The target is an acetyltransferase from Frankiaceae.

Target sequence: MRVTALSDLDPSQVSSVERIYLEAFPAGERMPFEEIVRDVNEGVRIAYVALDEGTALGFASAYVLRSVRMFYLEYLAIDERYRGGGFGGELWYHICTDARHHRGVTAIVLEVEDPNEPDIDPGTTAARRRRICFYENRGARRLPTVNFRVPLLQGDGEQPMLLMWAPATQPDPPTGDELTNLVRALYEEGYDLPPDHPLVIATAGK

Starting binder sequence: MTEEEKKERREFYKEIRKKLLAIIDEGWKEYKKEAKEAGASEEEIEKAKRAFRRAKRLVRDYLDELEDAALE

This is the structural model for those sequences.
Amino acid sequence: MRVTALSDLDPSQVSSVERIYLEAFPAGERMPFEEIVRDVNEGVRIAYVALDEGTALGFASAYVLRSVRMFYLEYLAIDERYRGGGFGGELWYHICTDARHHRGVTAIVLEVEDPNEPDIDPGTTAARRRRICFYENRGARRLPTVNFRVPLLQGDGEQPMLLMWAPATQPDPPTGDELTNLVRALYEEGYDLPPDHPLVIATAGK
Amino acid sequence: MTEEEKKERREFYKEIRKKLLAIIDEGWKEYKKEAKEAGASEEEIEKAKRAFRRAKRLVRDYLDELEDAALE
């Protein structure tokens, strides 16, 4: 397996990456794939494609939260047919290495769904726990956020989320004001929320 | 360049970034209001919302590039 840029793929390989993306993320939890491709081509977003002998088997995308110098990993998925082979861990390791050595960022941060959210079925709870365990086994840890909520990608609603953190150049996780600054950066730079948005205003009290 | 000079330049770009992003935010609020009054579908509104978010990201990236050049 090797990791390459989305811009280096032929159209057939791009179509395979799109299929992996669409199968891994429900429509309400993802942006249109063509917007990701456009953002990558314009340097606004970073994409990672896992290849094995020319076959696309995984995808990840991320960008830098400049105000806190952290790498926000928004999507990471392995083709269902290739899961269990360690490829997700190899892709994650590549991203961590890139963050540490090429991006000049202090850490990697990502959102995961809360397995203890009320009114979810046991299968969803189990899947959410497996995702958290994947990252915890690979050097990430949960940040101690309280009632952290993010806007839905469609509509005006919100949903609870957990934040996870892994070191790049900084060995210690953010605490106190640093954690507040990270949450603000996620809202303003990750979700493009205006400063007067209720979620952004509520962060100032923390 | 001194560290104090770098701090002053970072603050300059921070204020410019804030102002330009606010213009885009105000434009989105006006667009959303007018589009809803004209009977635009929810799908059309969501597509426009993503376009305005993209504009904000492009402005941030452009200003970040200018700031980096100014700081050497």

All structures and binding outcomes here are computed, and none has been measured.

The first trial puts glutamine in place of the binder's Asp61, which rests against target Val44. This replacement greatly improves predicted binding and enters the working design. Gln61 only grazes target Glu42, Gly43 and Val44, so the gain probably comes from removing a negative charge near Glu42.

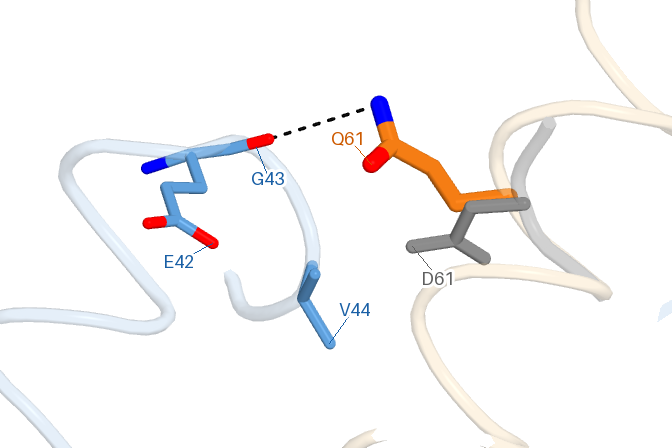
Glutamine (orange) in place of Asp61 (gray), with target Glu42, Gly43 and Val44 (blue). Only one of the repeated predictions is pictured each time, with dashes for its possible hydrogen bonds; the text goes by what most predictions agree on, which may be fewer bonds.

Next come isoleucine in place of Glu46, which touches target Gln154 and the Gly155 backbone, and lysine in place of Arg60, which engages target Glu188, Glu189 and Asp192. The result is a looser predicted binder than the working design and is set aside. Ile46 loses the hydrogen bond to Gly155, while Lys60 keeps the Asp192 salt bridge but no longer lies against Glu189. Either loss could be responsible.

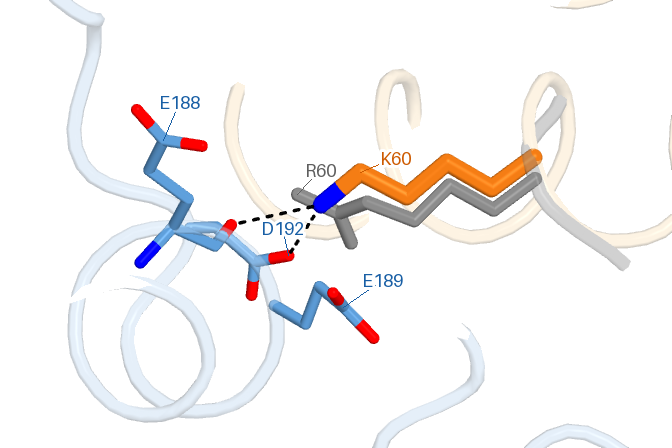
Lysine in place of Arg60, with target Glu188, Glu189 and Asp192.

The third trial puts phenylalanine in place of Asp64, a salt-bridge partner of target Arg66. Predicted binding stays level, and Asp64 remains. The ring lies against Arg66, perhaps making up for the salt bridges that binder positions 64 and 67 both lose.

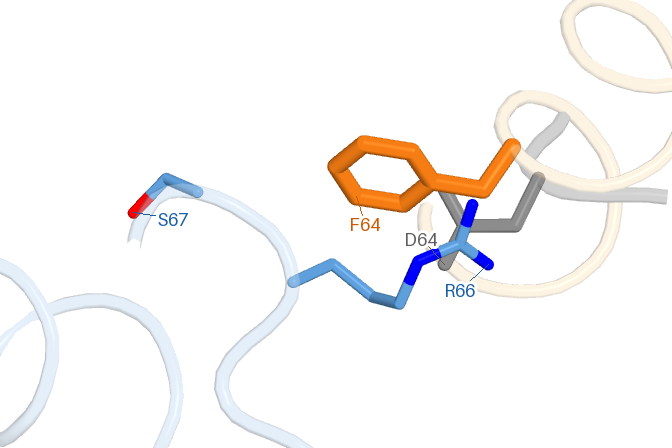
Phenylalanine in place of Asp64, with target Arg66 and Ser67.

Proline in place of Asp25, which contacts target Pro194, is paired with tyrosine in place of Asp68, which forms a salt bridge with target Arg66. Together they severely impair predicted binding and are dropped. The complex cannot be modelled reliably. Proline may disrupt the binder's first helix, though the loss of Asp68's charge could also contribute.

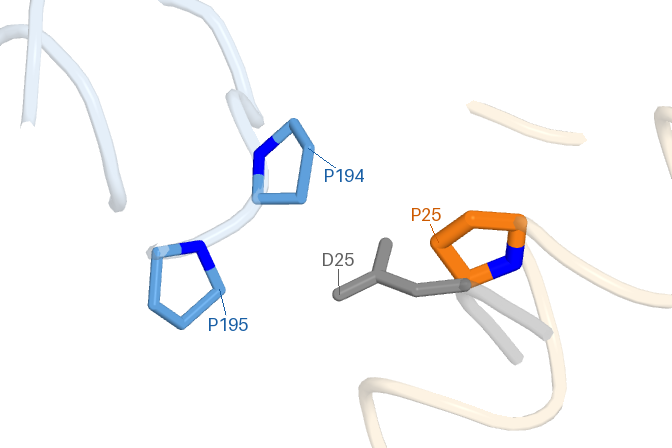
Proline in place of Asp25, with target Pro194 and Pro195.

The fifth trial combines arginine in place of Lys29, which pairs with target Asp196, and histidine in place of Gln61, which skims target Glu42 through Val44. This variant is a tighter predicted binder and becomes the working design. Arg29 preserves the salt bridge, and His61 settles against target Gly43 and Val44. The ring's closer fit may help, but the two effects are not separated.

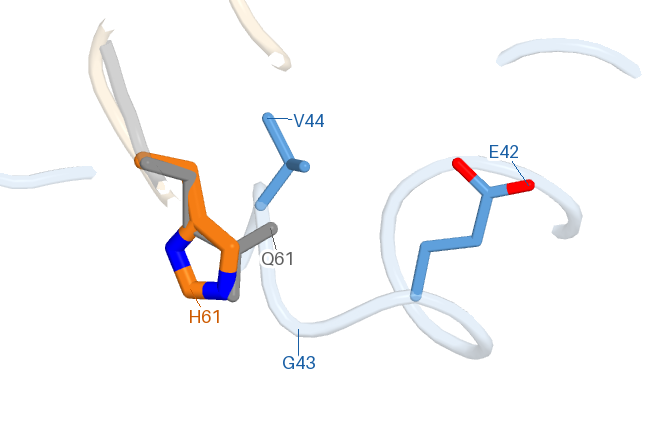
Histidine in place of Gln61, with target Glu42, Gly43 and Val44.

Glutamine then goes in place of Arg57, which touches target Val44, sits near Arg45, hydrogen-bonds to Tyr63 and the Gly190 backbone, and pairs with Asp192. Predicted binding drops, so arginine stays. Gln57 contacts only Asp192, with a hydrogen bond instead of a salt bridge, suggesting that the site needs arginine's reach and charge.

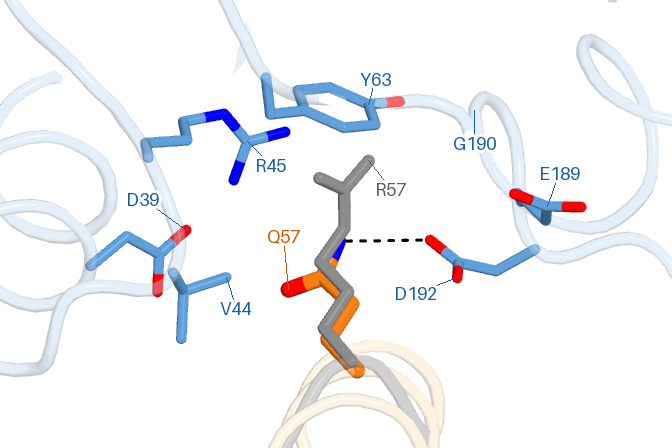
Glutamine in place of Arg57, with target residues including Val44, Tyr63, Gly190 and Asp192.

The seventh trial tests lysine in place of Arg54, which lies against target Arg38 and bridges to Asp39 and Glu42, with phenylalanine in place of His61, which contacts target Gly43 and Val44. The pair impairs modelled binding and is not kept. Lys54 retains both salt bridges but loses the packing against Arg38, and Phe61 touches the same residues as histidine. These small differences do not clearly explain the decline.

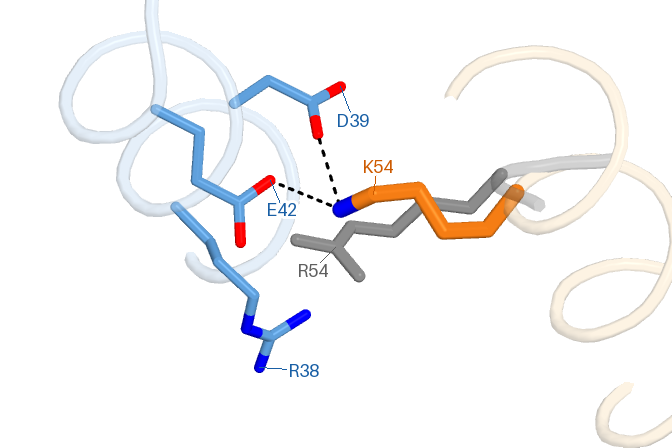
Lysine in place of Arg54, with target Arg38, Asp39 and Glu42.

Histidine in place of Lys56, which hydrogen-bonds to the backbone of target Asp192, accompanies asparagine in place of Asp64, the partner of target Arg66. The resulting binder is predicted to be looser, and the working design stands. His56 touches Asp192 without that bond, and Asn64 trades its salt bridge for a hydrogen bond. Both changes may cost affinity in the model, although neighboring contacts also shift.

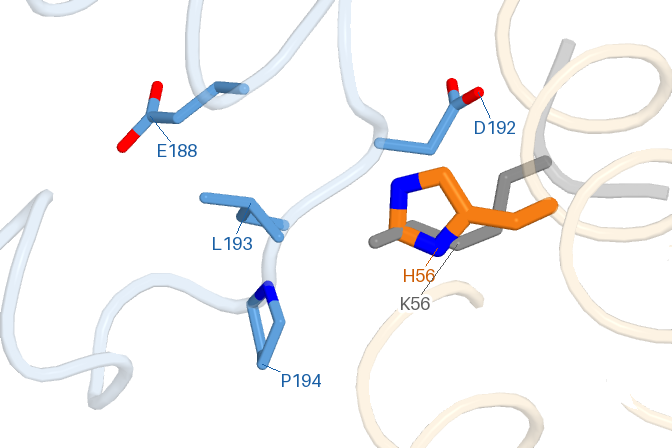
Histidine in place of Lys56, with target Glu188, Asp192, Leu193 and Pro194.

The ninth trial puts leucine in place of Arg60, which bonds to the backbone of target Glu189 and pairs with Asp192. Predicted binding falls sharply, and arginine is retained. No dependable binding arrangement emerges, plausibly because leucine offers this acidic patch neither positive charge nor side-chain hydrogen bonds.

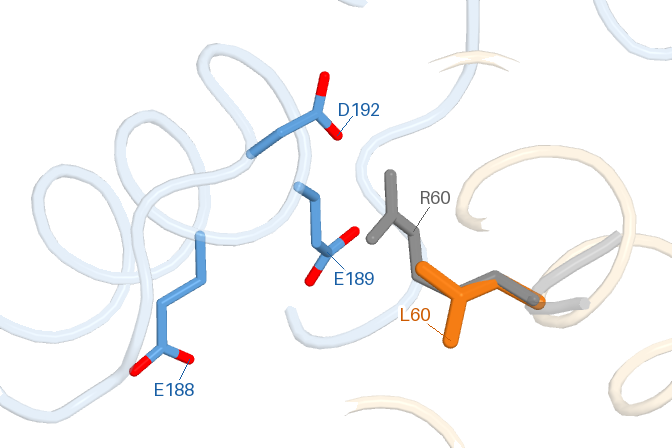
Leucine in place of Arg60, with target Glu188, Glu189 and Asp192.

Lysine in place of His61, beside target Gly43 and Val44, is combined with phenylalanine in place of Asp64, beside target Arg66. These replacements impair predicted binding and are discarded. Lys61 keeps histidine's contacts and also reaches Arg66, while Phe64 touches Arg66 and Ser67 of the target. Since Phe64 alone was neutral earlier, a likely cause is bringing positive charge to Arg66 just as it loses an acidic partner.

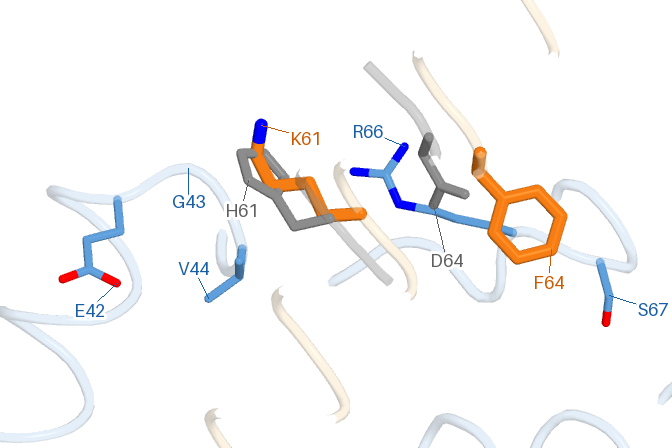
Lysine in place of His61 and phenylalanine in place of Asp64, with target residues including Gly43, Val44, Arg66 and Ser67.

The eleventh trial evaluates threonine in place of Lys56, the hydrogen-bond donor to the backbone of target Asp192. The variant is a far looser predicted binder and is rejected. Thr56 still touches Asp192 but seems too short to make the bond, and it removes a positive charge near an acidic loop. Binder Asp25 also comes close to the like-charged target Asp196.

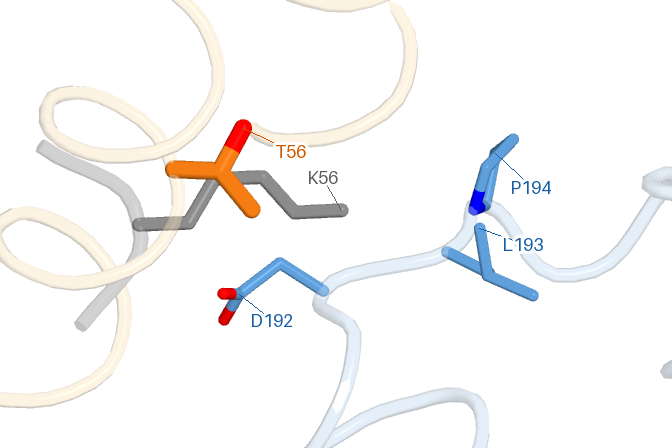
Threonine in place of Lys56, with target Asp192, Leu193 and Pro194.

Tyrosine next goes in place of Arg53, which bonds to the backbones of target Gly190 and Tyr191 and pairs with Asp192. Computed binding holds about level, and Arg53 stays. Tyr53 merely rests against Asp192, so the contacts do not explain this tolerance.

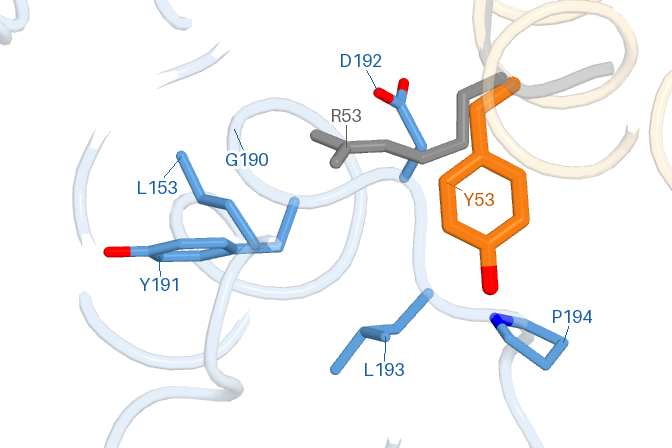
Tyrosine in place of Arg53, with target residues including Gly190, Tyr191 and Asp192.

The thirteenth trial joins tryptophan in place of Arg50, which touches target Pro32 and pairs with Glu35, to phenylalanine in place of Asp64, which pairs with target Arg66. Together they improve predicted binding, and both enter the working design. Trp50 spreads across target Met31, Pro32, Glu35 and Leu153, while Phe64 lies against Arg66 and hydrogen-bonds to it through its own backbone. Binder Arg57 gains salt bridges to target Glu35 and Asp39. Tryptophan's coverage of a largely nonpolar patch is a plausible cause, though it is not tested alone.

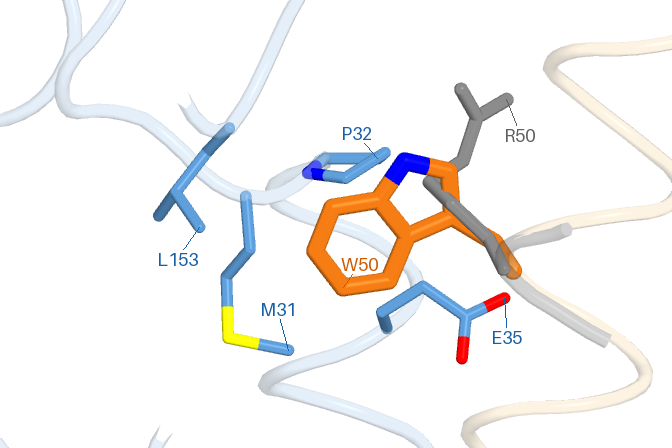
Tryptophan in place of Arg50, with target Met31, Pro32, Glu35 and Leu153.

Lysine in place of Arg29, the partner of target Asp196, comes with alanine in place of Arg54, which now pairs with target Glu35 and lies against Arg38. The variant is predicted to bind about as tightly as the working design and is not adopted. Lys29 makes no lasting contact, and Ala54 only brushes Glu35 and Arg38. Relief of repulsion between Arg54 and Arg38 may offset the lost salt bridges.

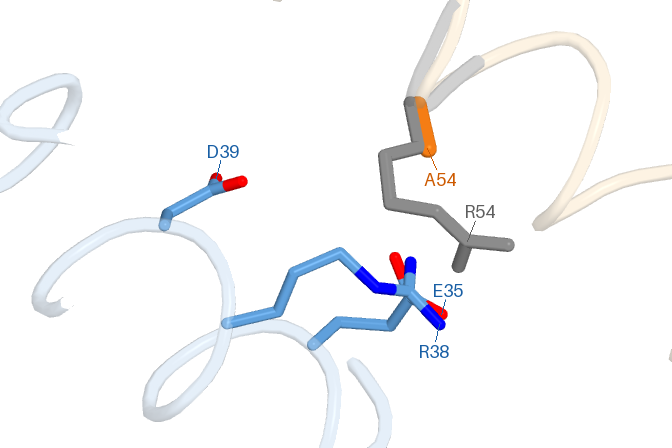
Alanine in place of Arg54, with target Glu35, Arg38 and Asp39.

The fifteenth trial puts glutamate in place of Lys19, which has no persistent target contact, and phenylalanine in place of His61, which touches target Val44. Predicted binding stays level, and neither is kept. Glu19 also stays off the target, while Phe61 meets target Gly43 and Val44, suggesting that either ring suits this spot.

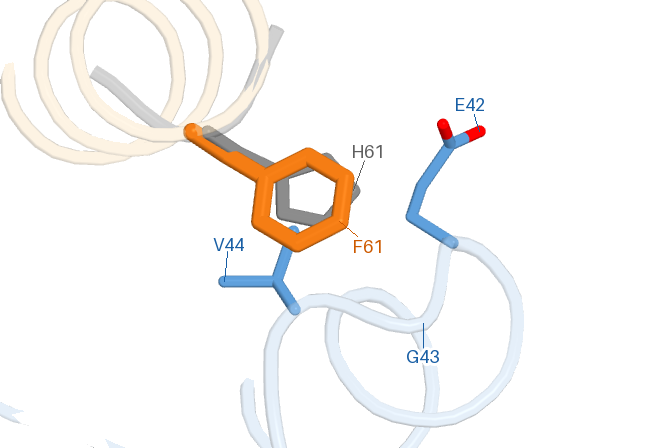
Phenylalanine in place of His61, with target Glu42, Gly43 and Val44.

Isoleucine goes in place of Lys49, which hydrogen-bonds to the backbone of target Leu153. The replacement has essentially no effect on predicted binding and is left out. Ile49 makes no stable contact, but binder Glu46 regains a bond to the backbone of target Gly155, which may compensate.

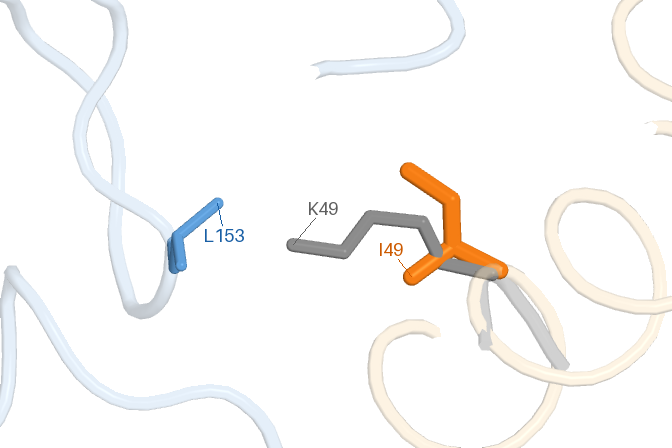
Isoleucine in place of Lys49, with target Leu153.

The best design overall comes from the thirteenth trial. It differs from the start by Arg29, Trp50, His61 and Phe64, and is predicted to bind far better, with a confidently modelled interface.

Final binder sequence: MTEEEKKERREFYKEIRKKLLAIIDEGWREYKKEAKEAGASEEEIEKAKWAFRRAKRLVRHYLFELEDAALE

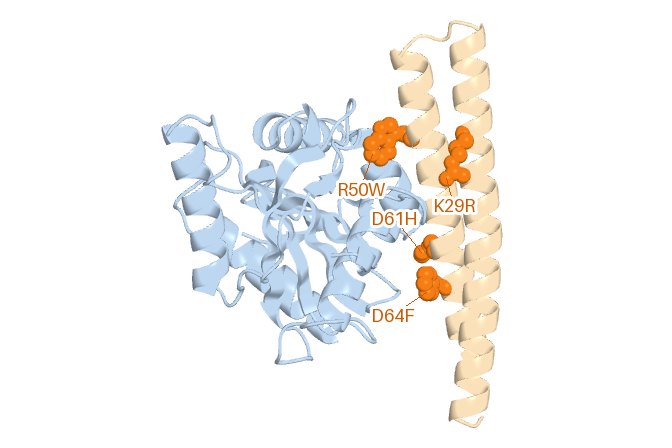
The final complex, with the target in pale blue, the binder in pale orange and side chains that differ from the start as orange spheres.

The predictions favor a binder whose second helix presents long, positively charged side chains to the target's acidic stretch from Glu188 to Asp192. Binder Lys56, Arg57 and Arg60 carry this interface through backbone hydrogen bonds and salt bridges. Around them, the models favor an uncharged residue at position 61 against target Val44, and tryptophan at 50 over target Met31, Pro32 and Leu153, at least alongside phenylalanine at 64 against target Arg66. Binder positions 49 and 53 are more tolerant, and 54 accepts alanine in the one combination tried.

The predictions argue against short or uncharged side chains at binder positions 56, 57 and 60, and against aspartate at 61. Less certainly, because the evidence comes from paired replacements, they also disfavor lysine at 60 or 61 and proline within the first helix.